# A nanobody against a bacterial DUF4440 domain-containing protein

Target sequence: MKATHTKQAIREAMDHLIDRATNFDIEALDTIYHEDFHTTLIMPDSTVQTFNKIEFKAHFAKQAEEGKTQLNTWAEWHDYHILGDSAVCVLSRKHSGMNGEEMKLLCNIELRFEDGRWQVLREQIFLRPLTEA

Starting nanobody: QVQLQESGGGLVQAGGSLRLSCAASGSIFSAILMGWYRQAPGKLRELVAAIDYGGRTRYADSVKGRFTISRDNAKNTVYLQMNSLKAEDTAVYYCNALVLAPLDLVGYWGQGTQVTVSS

In silico complex, binder last:
């Protein structure tokens, strides 16, 4: 088993993504996200929206211009799976942009090992409202 | 800096109409969800209407059939057409936008515009 192809290596790649994303590091994110990246958002009413890398970066670049403070760094890790140069990671994140209100994001992340590093190829993000227990 | 600017509020007689507008300042700005919330004195802020990037709409039961949300992507603007207004619609109306971020969403709020419905 290569040192690059372990659950620890996937976790380190995801920790790096969270660190750079929450600090609006556009240049780092451009190298973390694969050139063919797509993200899919699933809203609480099950409507679906998909964005390619260009669209995704445009949203994020605008926020970086505005000097946003660090986003929420909390994550809860549920699963990791590696098969060859592909990996899947499942985690929960807190939604940090709704003033005075937190929501959960359940994230399914597909990674690809390419060009000597793990890159994020797909995200599927389920926005979950905070509900009673 | 991105700001959401509401306009179109004011005083109106019951049964009347108002059209609220919310414009996002700045260059290209493409929110995944835009919407209107309202807050009356002593009440919690509640969703009124929302419209997503693809144009799908959602309404609170109390306004369904009377209010219509729409968006003009070229102007980065969302509208709320408010018909058959009732005294119960009196509130400060806030524009909201959610923008995509890596593994996150970021929300923006406007300053609010007062709508007062007189009998």

The starting design binds, in the model, mainly through its CDR3 loop. Binder Leu100 and Pro102 lie against target Phe56, Leu103 reaches target Leu17 and Ile109, and Asp104 forms a salt bridge with target Arg93. In CDR1, Ile32 rests on target Leu41 and Phe51.

All structures are computed, and the effect of each substitution is inferred from the predicted interface rather than measured. Numbering is sequential along each chain, not by an antibody scheme. Residues belong to the binder unless marked as the target's. Each variant is compared with the parent sequence, the best design up to that point.

## Val99Phe/Leu103Ala

Problem: What follows from enlarging one CDR3 side chain and trimming another?

Solution: The variant is expected to be a stronger binder and becomes the parent sequence. Phe99, like valine, lies against target His59. Ala103 gives up leucine's contacts with target Leu17, Cys107, Ile109 and Glu123 but keeps the backbone hydrogen bond to target Arg93. The pose shifts, bringing Ile28 onto target Phe51 and Glu55. The new seating may explain the gain, but neither substitution can be credited alone.

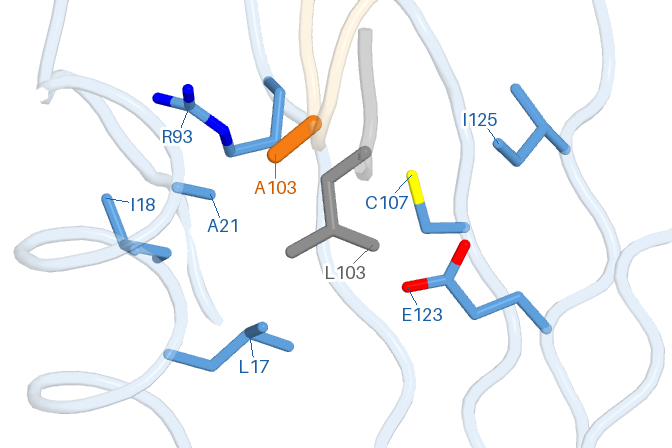
Leu103Ala near target Leu17, Arg93 and Glu123, with the old side chain gray, the new one orange and target residues blue. The close-ups each come from a single predicted structure, whose polar contacts are dashed; the description keeps to bonds found in a majority of the models.

## Ile32Val/Asp104Asn/Gly107Ala

Problem: How do three modest changes across CDR1 and CDR3 play out?

Solution: A stronger binder is expected, and all three are carried forward. Val32 adds target Leu41 and Met43 to isoleucine's contact with target Leu127. Asp104 only grazes the target in the parent sequence, whereas neutral Asn104 meets target Leu71 and hydrogen-bonds to the backbone of target Asn72. Ala107 retains glycine's backbone bond to target Lys68. The closer fit at 32 and 104 plausibly helps.

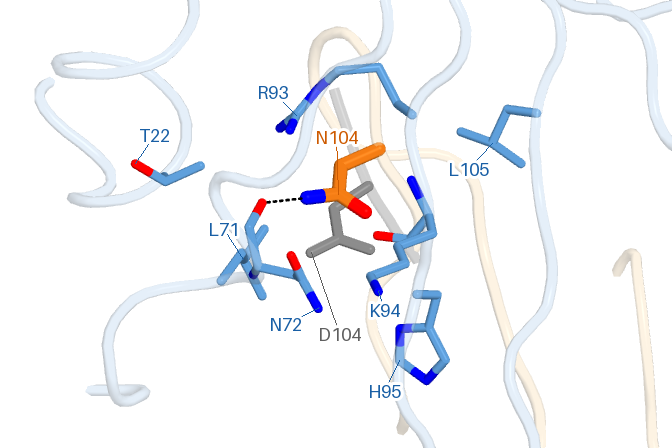
Asp104Asn beside target Leu71, Asn72 and Arg93.

## Ile51Arg/Arg56Leu/Arg58Thr

Problem: What happens when CDR2 loses two arginines and gains one elsewhere?

Solution: This variant is expected to be a much weaker binder and is set aside. Arg51 loses isoleucine's faint contact with target Leu130. Leu56 keeps target Pro129 but trades Leu130 for Pro44, while Thr58 hardly reaches target Leu130, which arginine covers along with Ala133. A looser hold on the target's tail may contribute.

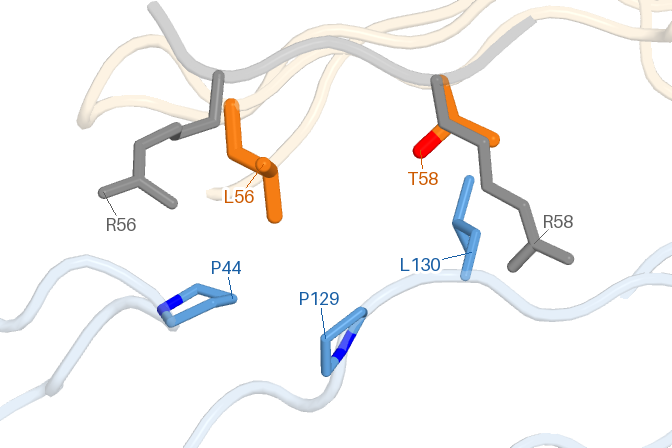
Arg58Thr and Arg56Leu near target Pro44, Pro129 and Leu130, with the old binder laid onto the new pose.

## Phe29Tyr/Leu100Phe

Problem: What do larger side chains do in CDR1 and CDR3?

Solution: The expectation is a weaker binder, so the parent sequence stays. Both positions exchange target Phe56 for Leu41. Tyr29 still meets target Phe51 and His59, and Phe100 still meets target Ile125. The added hydroxyl or the bulkier ring may fit this largely nonpolar patch less well.

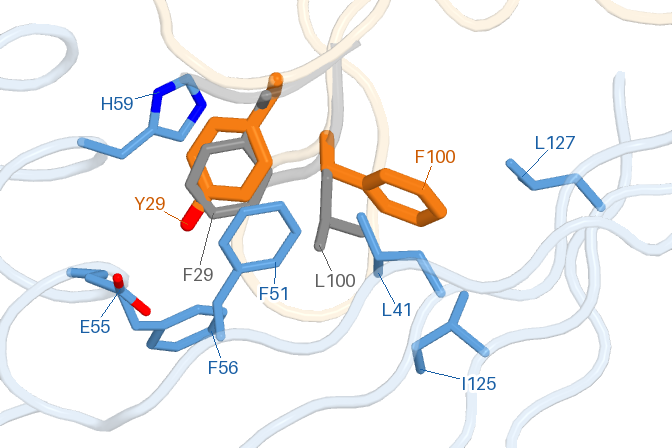
Leu100Phe and Phe29Tyr among target Leu41, Phe51, Phe56 and Ile125.

## Arg56Phe/Leu98Ala/Pro102Phe

Problem: How does the design respond to two new aromatic rings and a shortened leucine?

Solution: It is expected to be a weaker binder and is not kept. Phe56 adds target Pro44 to arginine's contacts, but Ala98 loses target His95. Phe102 reaches target Leu17, Ile18 and Glu123 while abandoning proline's contacts with target Leu29, Tyr33 and Phe56. Proline also restrains the backbone, so its removal may loosen CDR3.

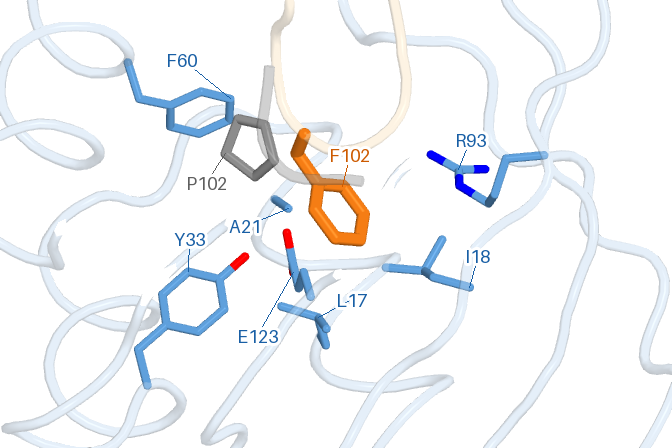
Pro102Phe among target Leu17, Ile18, Ala21 and Phe60.

## Ser27Ile/Phe99Arg

Problem: What if CDR1 gains a nonpolar side chain and CDR3 a charged one?

Solution: A much weaker binder is expected, leaving the parent sequence unchanged. Ile27 cannot make serine's side-chain hydrogen bond to target His59, and Arg99 leaves that histidine to bond with target Gln63. The nanobody adopts a different pose, perhaps because both holds on His59 disappear together.

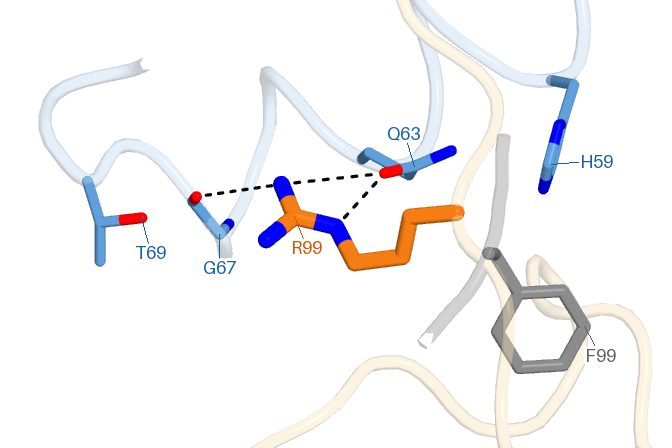
Phe99Arg near target His59 and Gln63.

## Phe29Ser/Val32Ile/Asp52Ser

Problem: What comes of two serines in CDR1 and CDR2, with isoleucine restored at 32?

Solution: The variant is expected to be a far weaker binder and is dropped. Ser29 loses the ring's contacts with target Phe51, Phe56 and His59. Ser52 loses aspartate's hydrogen bond to the backbone of target Leu130. In the shifted pose, Ile32 lies by target Phe51 instead of Met43 and Leu127. The serines probably remove useful anchors, though neither is tested alone.

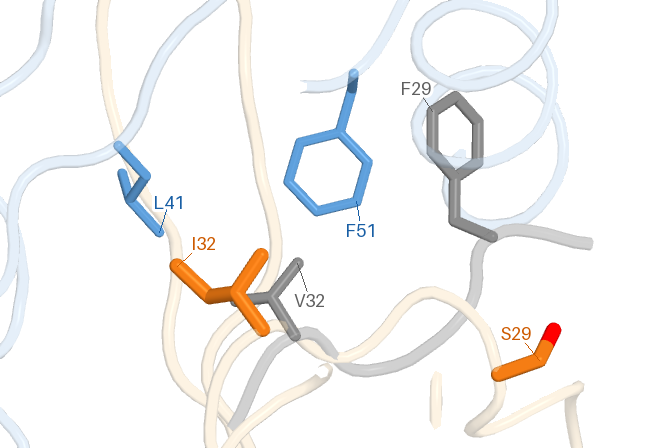
Val32Ile and Phe29Ser near target Leu41 and Phe51, with the old binder laid onto the new pose.

## Ala103Gln

Problem: How does a longer, polar side chain fare in the middle of CDR3?

Solution: This variant is expected to be a stronger binder and becomes the parent sequence. Gln103 keeps the backbone bond to target Arg93, reaches target Ile109 and hydrogen-bonds to target Glu123. The gain belongs to this one substitution. Glutamine likely suits the site because it fills space that alanine leaves empty and, unlike the original leucine, offers the carboxylate a polar partner.

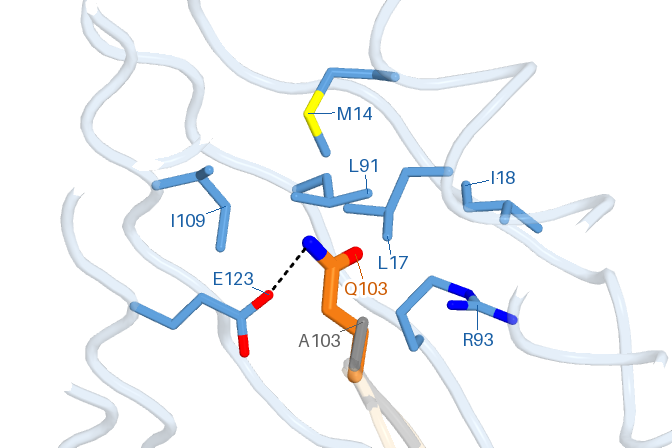
Ala103Gln beside target Arg93, Ile109 and Glu123.

## Ser30Thr/Gln103Ala

Problem: What results from threonine in CDR1 together with alanine back at 103?

Solution: The result is expected to be a much weaker binder, and the parent sequence stands. Ala103 surrenders target Ile109 and Glu123, undoing the previous gain. Thr30 loses serine's hydrogen bond to target Gln49, so its extra methyl group may add to the cost.

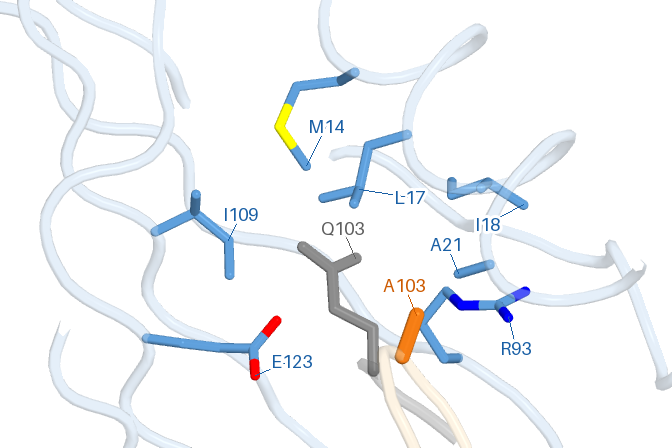
Gln103Ala near target Arg93, Ile109 and Glu123.

## Ser30Thr/Met34Leu/Arg56Ile

Problem: How does Thr30 fare alongside two aliphatic substitutions?

Solution: Again a much weaker binder is expected, and nothing is retained. Thr30 trades the bond with target Gln49 for contact with target His59, and Ile56 loses target Pro129. Neither residue at 34 steadily touches the target. The pose shifts, pulling Ile28 and Phe29 off target Phe51. Both Thr30 variants lose the Gln49 bond, suggesting that serine fits better.

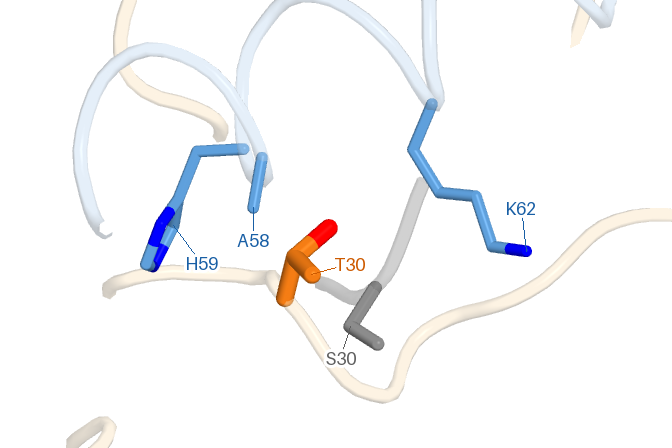
Ser30Thr near target His59 and Lys62, with the old binder laid onto the new pose.

## Leu100Gly

Problem: What is the effect of removing one CDR3 side chain entirely?

Solution: The variant is expected to be a far weaker binder and is discarded. Gly100 preserves the backbone bonds to target His59 and Gln63 but loses leucine's contacts with target Leu41, Phe56 and Ile125. Those bonds apparently cannot make up for an unfilled hydrophobic site and a more flexible loop.

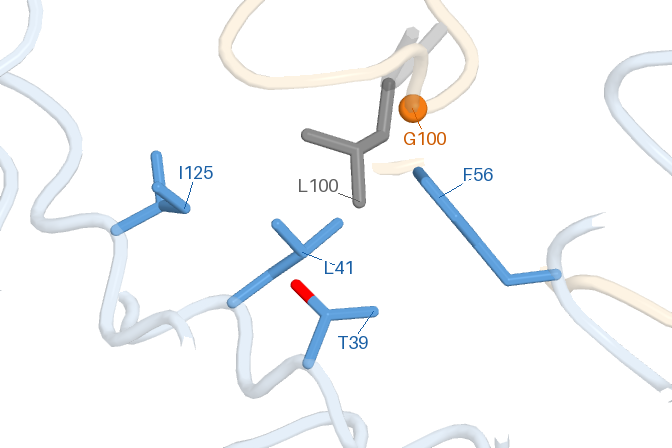
Leu100Gly amid target Leu41, Phe56 and Ile125.

## Gly54Asp

Problem: What does an acidic side chain do in place of a CDR2 glycine?

Solution: A much weaker binder is expected, so glycine stays. Gly54 just brushes target Asp45, while Asp54 just brushes target Gln49 in a shifted pose, with Ile28 and Phe29 off target Phe51. Such faint contacts explain little. Repulsion from target Asp45, or a turn that needs glycine's backbone freedom, could be responsible.

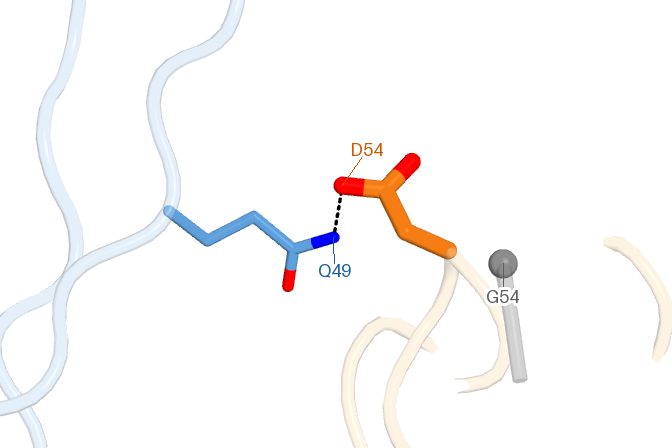
Gly54Asp near target Gln49, with the old binder laid onto the new pose.

## Leu98Met/Leu105Val

Problem: How do two nonpolar exchanges in CDR3 affect the design?

Solution: They give what is expected to be a weaker binder, and neither is kept. As the pose shifts, Met98 moves from target His95 to Leu127 and Leu130. Val105 still touches target His95 and Leu127, but loses target Met103, target Leu105 and the backbone bond to His95. Valine may be too short to span this surface.

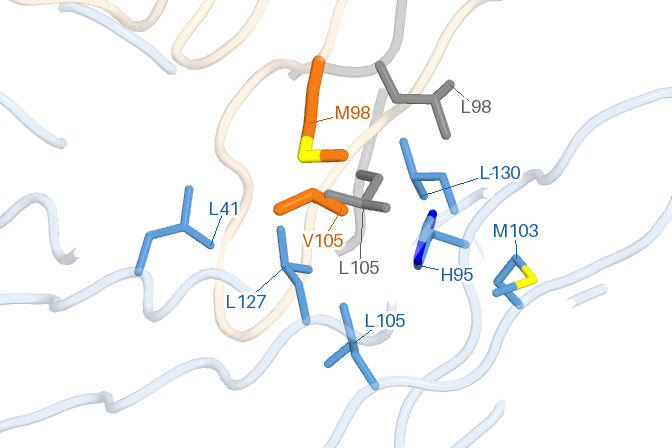
Leu105Val and Leu98Met near target His95, Met103, Leu127 and Leu130.

## Ile28Phe/Ile51Thr/Arg56Lys

Problem: What follows from a ring in CDR1 and two smaller CDR2 side chains?

Solution: This variant is expected to be a weaker binder and is passed over. Phe28 keeps target Phe51 but loses Glu55. Lys56 only skims target Pro129, which arginine rests against, and Thr51 stays as marginal as isoleucine. Several small losses may add up.

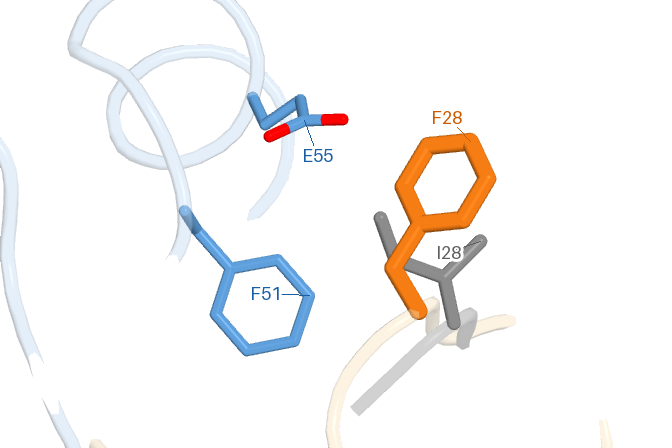
Ile28Phe beside target Phe51 and Glu55.

## Ser27Leu/Ile51Leu/Leu100Phe

Problem: How does Phe100 fare with new leucines in CDR1 and CDR2?

Solution: The expectation is a far weaker binder, so the parent sequence remains. Leu27 exchanges the hydrogen bond to target His59 for contact with target Lys62, and Leu51 has no steady contact. Phe100 keeps target Phe56 and Ile125 but loses Leu41 and both backbone bonds. The pose shifts, plausibly because these hydrogen bonds help seat the loops.

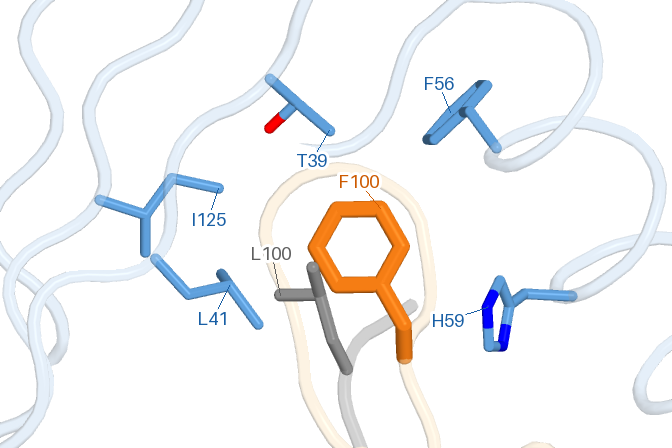
Leu100Phe among target Thr39, Leu41, Phe56, His59 and Ile125.

## What this target wants from a binder

The best design carries Ile32Val/Val99Phe/Leu103Gln/Asp104Asn/Gly107Ala. It has a confidently predicted interface and is expected to be a much stronger binder than the start.

Final sequence: QVQLQESGGGLVQAGGSLRLSCAASGSIFSAVLMGWYRQAPGKLRELVAAIDYGGRTRYADSVKGRFTISRDNAKNTVYLQMNSLKAEDTAVYYCNALFLAPQNLVAYWGQGTQVTVSS

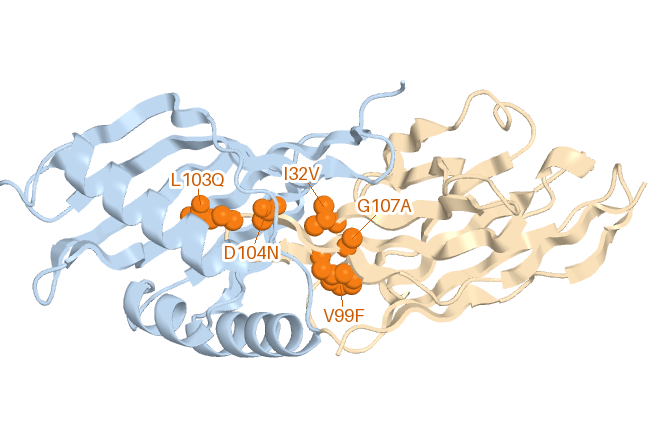
The whole final complex, with the target pale blue, the binder pale orange and side chains that differ from the start as orange spheres.

The predictions favor a CDR3 that combines hydrophobic filling with well-placed polar groups. Single substitutions give the clearest support: leucine at 100 against target Leu41, Phe56 and Ile125, glutamine at 103 for target Glu123, and, in CDR2, glycine at 54.

Combined substitutions suggest keeping compact Pro102, full-length Leu105 and Asn104, with Phe99 against target His59. In CDR1 they favor Ile28 and Phe29 on target Phe51, valine at 32, and small hydrogen-bonding serines at 27 and 30. Asp52, Arg56 and Arg58 hold the target's tail.

The predictions argue against emptying position 100 or adding an acid at 54 and, less directly, against rings at 100 or 102 and bulkier replacements for the two serines. Many weaker variants also pull CDR1 away from target Phe51, so that contact appears worth preserving.